The target is a heme-binding protein from a Synergistaceae bacterium: MALNLKKAESILKKAVLKSEELNLNVAIAIFDSENDLVLFQKMDNTPDLCVKLSQAKALTALKLMNDTDKFSYLVTKNTGILSGIRYEGSISLIGGGKIILENGLAVGALGISGGTEEQDVEVAAFAISDCV

The starting binder is an antibody Fv: VH: DVQLQESGPSLVKPSQTLSLTCSVTGDSITSAAWSWIRKFPGNRLEYMGYVTSSGSTGYNPSLKSRISITRDTSKNQYYLDLNSVTTEDTATYYCANYYRGYWGQGTLVTVSA VL: DIVLTQSPATLSVTPGNSVSLSCRASQSVSSSLHWYQQKSHESPRLLIKYASQRASGIPSRFRGRGRGTRFRLSINSVETEDFGMYFCQQSLLFPYTFGGGTKLEIK

Co-folded model of the target and the binder:
């Protein structure tokens, strides 16, 4: 089961709307379950770091099959685990990466970067709120 | 200092359109998102909708397309129109930028024949 | 719509004592839960944003905790100016919703 462009565009539109409500500029990355980029948008005045970070959050959610803030919460409660984690490339444990579901099945992931961690999670959650 | 002030009629007849104005001073309405929120008798609060810095809107589905939020950037004002009101729309209406904690003082609108 | 249930409906306290107010969400709102104070004849005032972050100018006696579906607002050493209504509000899923409120009153 694959994430199609029409669904990705709907998710993107909702992410932009919520970001504007929060007065945020974000980078929005949407990947399918094959780790292929389906759609990406950088809002004007978004910091350049957010381009790579939004993509890393989405890909990390797919690798973990879970939202990045949930895994990050577990890791930060155990400083020994946090200090032992090593990564390279496109991995981020910062909140804002979320699994996209269709009929309970993971079909892709969304990554948001540009606000605080809480704001990025809020934008991501709003954007996929109709994906169940 | 940002200030918001609601204005409009305090009494509206059923089936008419309730129209309110929010005047914003101390900030440009194009720099943030702005909301309408109402408080019914009995302390129940309802988030009605918003307009963003780009002019996009979001409306509470409970208002069934009766709601319109617009703005006039040259006057630094934004507006609420609520069509086909009933007595159940009697409430204190607030304009707000709730993320920054800026709320107007509220205006009571009574819907009565 | 996400329902926010506040308890108790009324809380009587002697100034100087501490209190805790509860807000429960019908489904997870992550950390997107905010607390407002509204005194008689005043507009709502933002106290806590994102469960635990005090808004600008809010005294340290106000503290928020929680994540997911269960949230609390604590007021350490209640002052006479603290009496009034307290509302929780979620901003995760539109339409955003408010709790029914807790009235904090003098004992």
């Amino acid at each position: 089961m694959a994430l199609n462009l029409k669904k990705a565009e709907s998710i993107l539109k909702k992410a932009v709307l919520k970001s504007e409500e929060l007065n945020l500029n974000v980078a929005i990355a949407i990947f399918d379950s094959e780790n292929d980029l389906v759609l990406f948008q950088k809002m004007d005045n978004t910091p350049d770091l957010c381009v790579k970070l939004s993509q890393a959050k989405a890909l990390t959610a797919l690798k973990l099959m879970n939202d990045t803030d949930k895994f990050s919460y577990l890791v930060t409660k155990n400083t020994g685990i946090l200090s032992g984690i090593r990564y390279e490339g496109s991995i981020s444990l910062i909140g804002g990466g979320k699994i996209i579901l269709e009929n309970g099945l993971a079909v892709g992931a969304l990554g948001i970067s540009g606000g605080t961690e809480e704001q990025d999670v809020e934008v991501a959650a709003f954007a996929i709120s109709d994906c169940v | 200092d940002v200030q918001l002030q609601e204005s409009g009629p305090s009494l509206v007849k059923p089936s008419q359109t309730l129209s309110l104005t929010c005047s914003v001073t101390g900030d440009s309405i194009t720099s943030a998102a702005w909301s309408w929120i109402r408080k019914f008798p009995g302390n129940r609060l309802e988030y009605m909708g918003y307009v963003t810095s780009s002019g996009s809107t979001g409306y509470n589905p409970s208002l069934k397309s009766r709601i319109s939020i617009t703005r006039d950037t040259s006057k630094n004002q934004y507006y609420l129109d609520l069509n086909s009101v009933t007595t159940e729309d009697t409430a204190t209406y607030y304009c707000a930028n709730y993320y920054r904690g800026y709320w107007g003082q509220g205006t009571l609108v009574t819907v009565s024949a | 719509d996400i329902v926010l249930t506040q308890s108790p409906a009324t809380l009587s306290v002697t100034p100087g004592n501490s209190v805790s107010l509860s807000c429960r969400a019908s489904q997870s709102v992550s950390s997107s839960l905010h607390w407002y104070q509204q005194k008689s004849h005043e507009s709502p005032r933002l106290l806590i944003k994102y469960a635990s972050q005090r808004a600008s100018g809010i005294p340290s006696r106000f503290r928020g905790r929680g994540r997911g579906t269960r949230f609390r607002l604590s007021i350490n050493s209640v002052e006479t100016e603290d009496f009034g209504m307290y509302f929780c509000q979620q901003s995760l899923l539109f339409p955003y919703t408010f709790g029914g409120g807790t009235k904090l009153e003098i004992k």

The site is mostly helical and rich in glutamate. Heavy-chain loops meet the target's Glu20, Glu21, Leu22 and Asn23. The light chain reaches Lys18 and Glu21 and covers the stretch from Glu118 to Ser129, with several hydrogen bonds converging on Glu122. Numbering is sequential along each chain, and residues without a chain label belong to the target. All structures and outcomes here are computed predictions, unverified by experiment.

The first candidate carries heavy-chain S54T, and its predicted binding is on par with that of the starting design. Threonine keeps the serine's hydrogen bond to Glu20 and adds some packing there, apparently too little to matter. The serine stays.

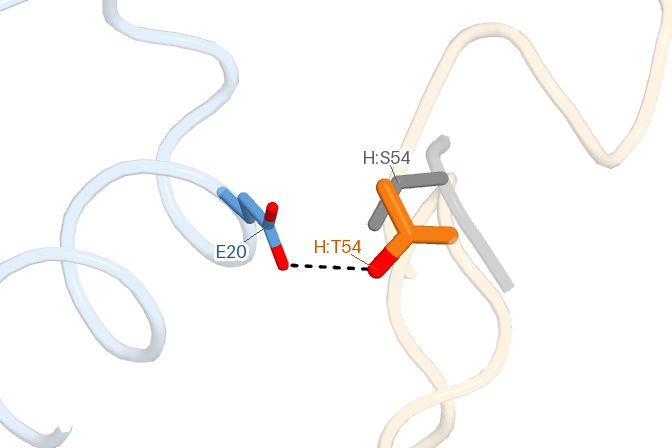
Heavy-chain S54T beside Glu20, with the old side chain in gray, the new one in orange and target residues in blue. Only one of the repeated predictions is pictured each time, with dashes for its possible hydrogen bonds; only those that persist from model to model count as bonds in the text.

Predicted binding under light-chain S31D is severely impaired. The serine only grazes Glu118, yet with aspartate the antibody has no reliable placement on the target. Repulsion between neighboring carboxylates is a likely cause, and the mutation is dropped.

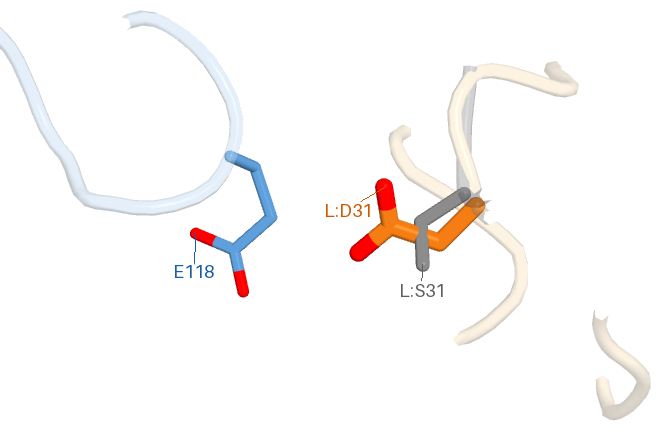
Light-chain S31D near Glu118, with the variant laid onto the earlier design's pose.

What heavy-chain T52V and light-chain L92Y do together is boost predicted binding. In CDR-H2, valine gives up the threonine's hydrogen bond to Glu20 but packs more broadly, against Leu17, Glu20 and Glu21. In CDR-L3, tyrosine loses the leucine's packing on Glu122, keeps Ala125 and reaches Lys98 with a hydrogen bond. The credit cannot be divided from this result, and both mutations enter the best design so far.

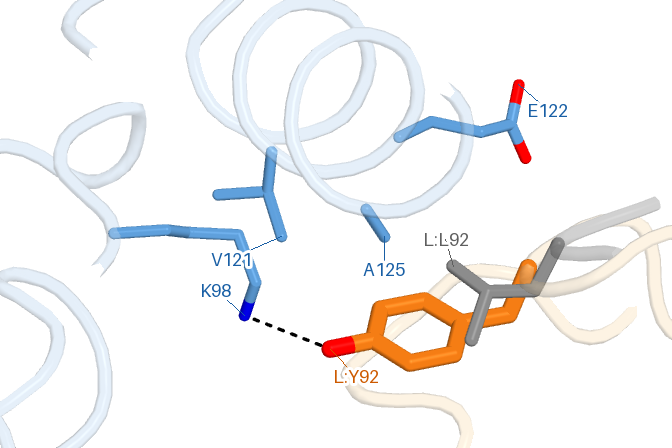
Light-chain L92Y among Lys98, Val121, Glu122 and Ala125.

The next candidate combines heavy-chain S53I and Y98D, and its modelled binding matches that of the best design so far. Isoleucine brushes Glu20 and Asn23, where serine brushed only Glu20. Aspartate loses the tyrosine's faint touch on Glu21. Little contact is at stake on either count, and neither mutation is kept.

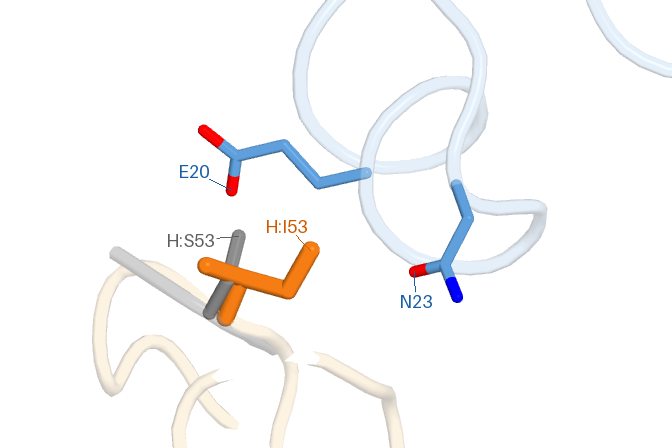
Heavy-chain S53I near Glu20 and Asn23.

Under light-chain Y92F, predicted binding is impaired. Phenylalanine still rests on Ala125 but cannot hydrogen-bond to Lys98. Since only the hydroxyl is removed, this is a clean comparison, and it suggests that the bond is useful. Tyrosine stays.

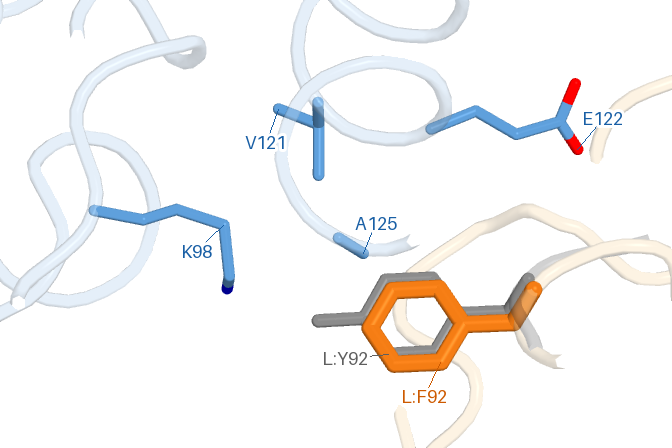
Light-chain Y92F with Lys98, Val121, Glu122 and Ala125.

Heavy-chain V52R with light-chain L93I reduces predicted binding. Arginine might seem suited to the nearby glutamates, but it forms no salt bridge and keeps only Leu17 from the valine's contacts. Isoleucine loses the leucine's packing on Ser129. Heavy-chain Tyr50 and Tyr98 gain hydrogen bonds to Glu21, while the former leaves Leu17. Lost packing from either mutation could be responsible, and both are discarded.

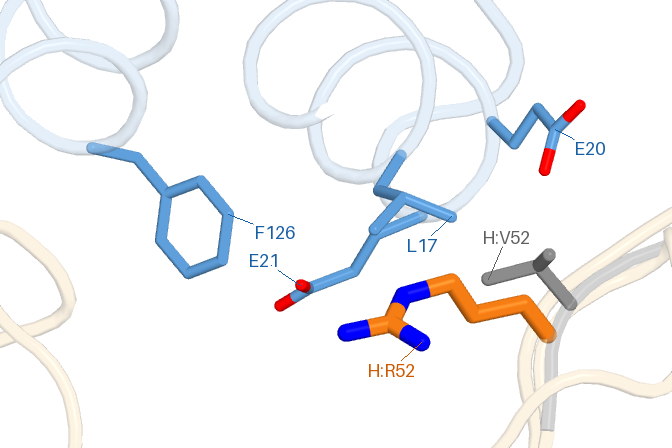
Heavy-chain V52R with Leu17, Glu20, Glu21 and Phe126.

For the light-chain S91K candidate, computed binding is far weaker than that of the best design so far. This CDR-L3 serine hydrogen-bonds to Glu122 and, through its backbone, to Lys18. With lysine, no dependable binding arrangement emerges. A long side chain probably cannot fit here, however attractive its charge might be to Glu122, so serine remains.

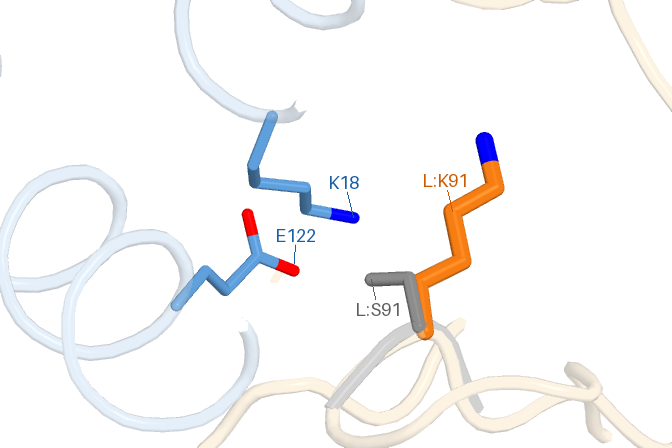
Light-chain S91K beside Lys18 and Glu122.

Predicted binding under heavy-chain S53P is improved. Proline packs against Glu20, which the serine hardly reached, and neighboring heavy-chain Ser54 gains a backbone hydrogen bond to the same glutamate. Because the bulkier isoleucine brought no gain in its paired test, the benefit may come from proline's ring shaping the CDR-H2 backbone. This becomes the best design so far.

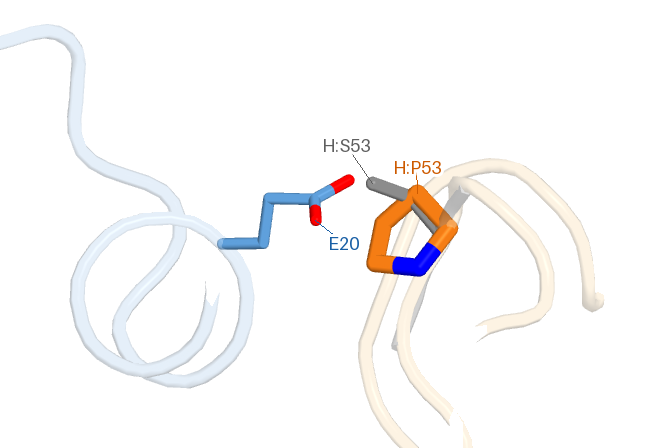
Heavy-chain S53P beside Glu20.

What light-chain Y50N and S91Y do is sharply reduce predicted binding. The original CDR-L2 tyrosine lies across Glu118, Gln119 and Glu122, and both replaced residues hydrogen-bond to Glu122. The candidate has no trustworthy pose. Losing a broad ring at one position or crowding one into the other could each explain this, and neither mutation is retained.

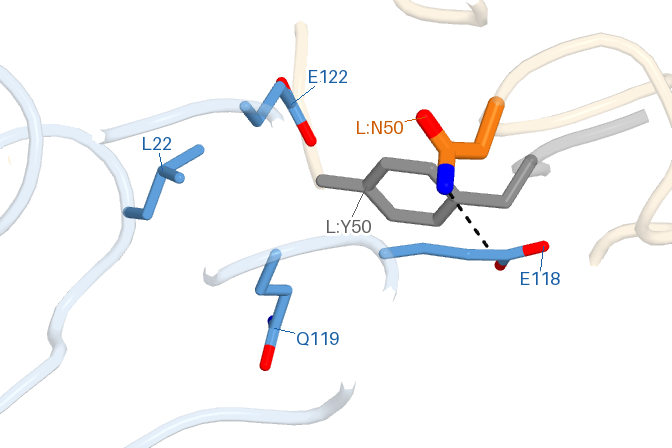
Light-chain Y50N with Leu22, Glu118, Gln119 and Glu122.

The candidate pairing heavy-chain Y50M with light-chain S31D is expected to bind more weakly than the best design so far. Methionine preserves the tyrosine's packing on Leu17 and Glu21, while aspartate makes no lasting contact. Light-chain Tyr96 gains packing on Phe126, but light-chain Tyr50 leaves Glu118 and Gln119, and light-chain Arg67 loses its salt bridge to Asp69. Its earlier result makes the aspartate the likelier cause, though methionine is not tested alone. Both are dropped.

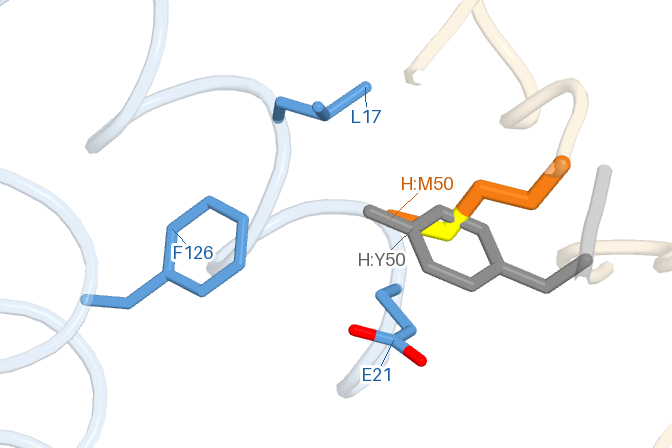
Heavy-chain Y50M with Leu17, Glu21 and Phe126.

Modelled binding under light-chain S91E is greatly impaired. In place of the serine's bonds to Lys18 and Glu122, there is again no reliable pose. Glutamate may repel Glu122, but since lysine fares badly too, limited room is the simpler shared explanation. Serine is kept.

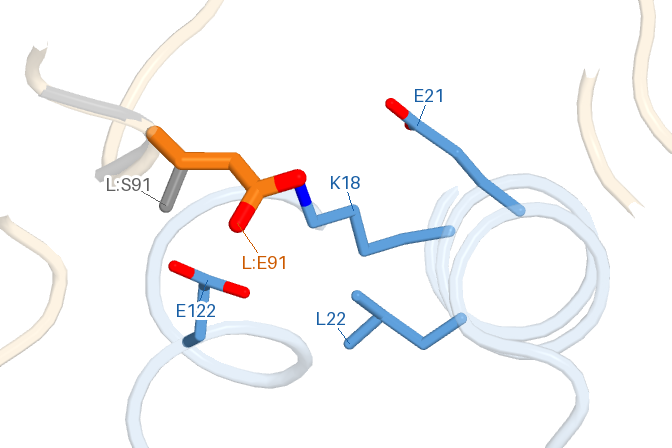
Light-chain S91E, laid onto the earlier design's pose, with Lys18, Glu21, Leu22 and Glu122.

Heavy-chain Y99P leaves predicted binding about as it was. The CDR-H3 tyrosine packs on Leu22, whereas proline only skims Glu21. The ring's contact seems to contribute little, but with nothing gained, the tyrosine stays.

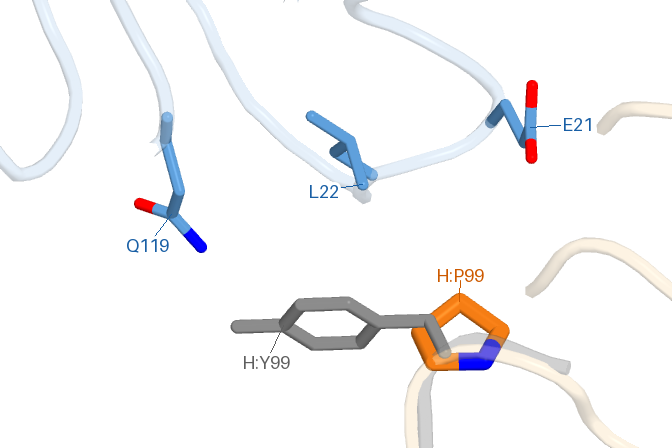
Heavy-chain Y99P near Glu21, Leu22 and Gln119.

With heavy-chain Y99S, computed binding is also level with that of the best design so far. Serine trades the packing on Leu22 for glancing contact with Glu21 and Leu22. Tolerance of such a small residue supports a minor role for this side chain, and the mutation is not adopted.

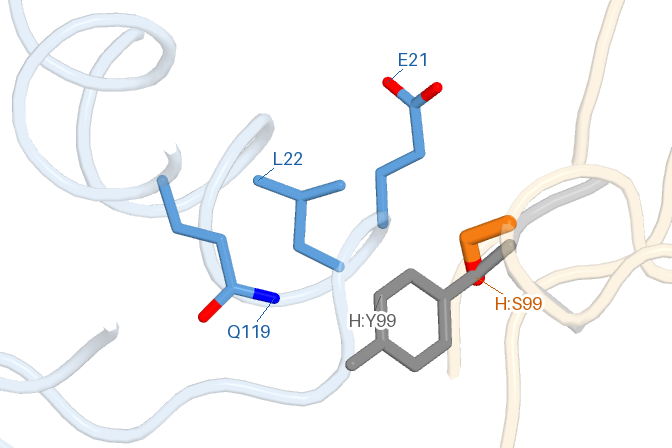
Heavy-chain Y99S near Glu21, Leu22 and Gln119.

Binding under heavy-chain G58L is predicted to improve. Glycine has no consistent contact with the target, while leucine reaches Phe126, a natural hydrophobic partner. Heavy-chain Tyr50 also gains a hydrogen bond to Glu21. Covering more of the aromatic ring plausibly explains the gain, and leucine joins the best design so far.

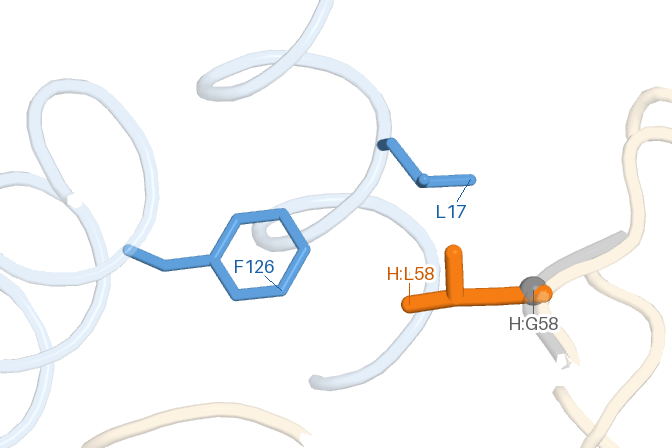
Heavy-chain G58L with Leu17 and Phe126.

On this updated design, heavy-chain Y99P once more leaves predicted binding essentially unchanged. The tyrosine now packs on Leu22 and Asn23, and proline packs on Glu21 and Leu22 instead. The exchange appears even, so tyrosine remains.

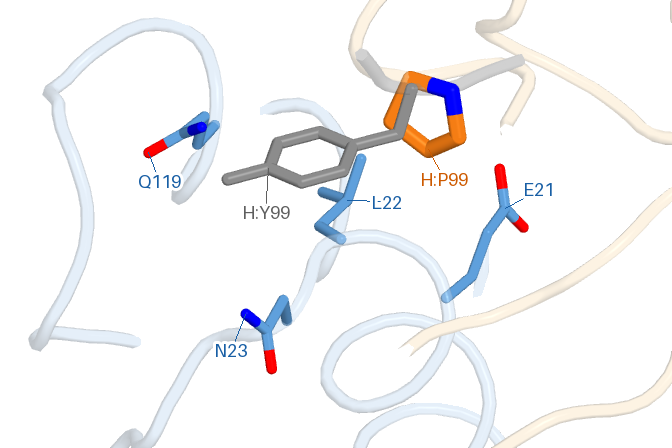
Heavy-chain Y99P with Glu21, Leu22, Asn23 and Gln119.

The light-chain S31A candidate has predicted binding comparable to that of the best design so far, and is not carried forward. Alanine grazes Glu118 just as serine does. The hydroxyl therefore looks dispensable, suggesting that aspartate's problem is the charge or bulk it adds.

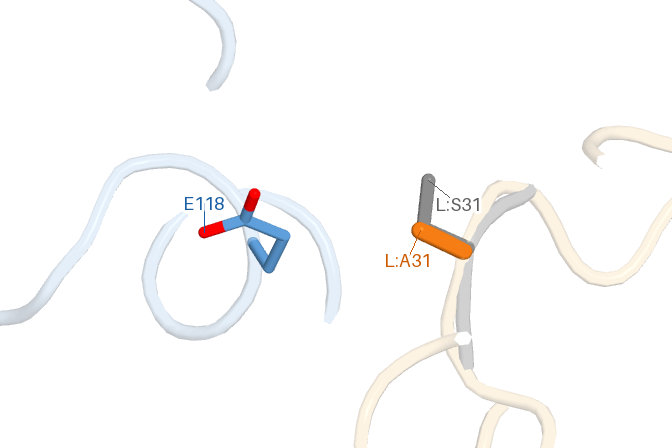
Light-chain S31A near Glu118.

The overall best design carries heavy-chain T52V, S53P and G58L with light-chain L92Y. It has a confidently modelled interface and is predicted to bind far better than the starting antibody.

Its sequences are: VH: DVQLQESGPSLVKPSQTLSLTCSVTGDSITSAAWSWIRKFPGNRLEYMGYVVPSGSTLYNPSLKSRISITRDTSKNQYYLDLNSVTTEDTATYYCANYYRGYWGQGTLVTVSA VL: DIVLTQSPATLSVTPGNSVSLSCRASQSVSSSLHWYQQKSHESPRLLIKYASQRASGIPSRFRGRGRGTRFRLSINSVETEDFGMYFCQQSYLFPYTFGGGTKLEIK

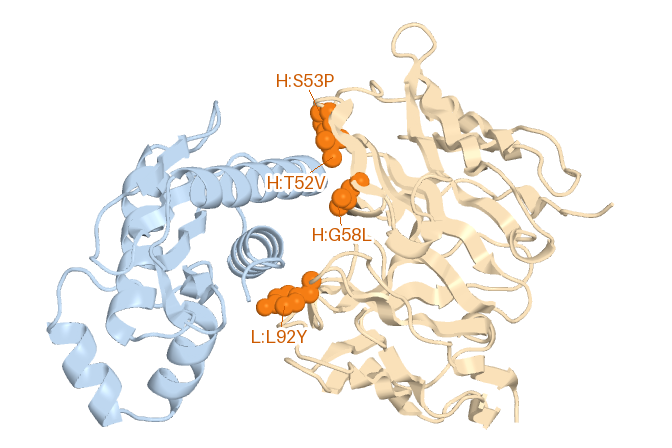
The whole final complex, with the target in pale blue, the binder in pale orange and side chains that differ from the start as orange spheres.

For this target, the predictions favor a preserved polar core with closer packing around it. In the light chain, that means a small serine at 91 bonding to Lys18 and Glu122, supported by Ser32 and Tyr50 at Glu122 and by Tyr96 at Lys18 and Glu21. Light-chain position 92 does best with tyrosine, whose hydroxyl reaches Lys98. Light-chain Leu93, Phe94 and Arg67 maintain contacts with Ser129, Phe126 and Asp69, respectively, though none is tested alone.

In the heavy chain, the predictions favor proline at 53 and a small hydroxyl-bearing residue at 54 against Glu20, with leucine at 58 on Phe126. Valine at 52 packs well, although its separate contribution is unknown, and tyrosines at 50 and 98 hydrogen-bond to Glu21. Heavy-chain position 99 is permissive. The changes to avoid are larger side chains at light-chain 91, aspartate at light-chain 31 and loss of the hydroxyl at light-chain 92. Although the site is acidic, neither candidate that adds a positive charge is predicted to benefit, so fit appears to matter more than simply opposing the target's charge.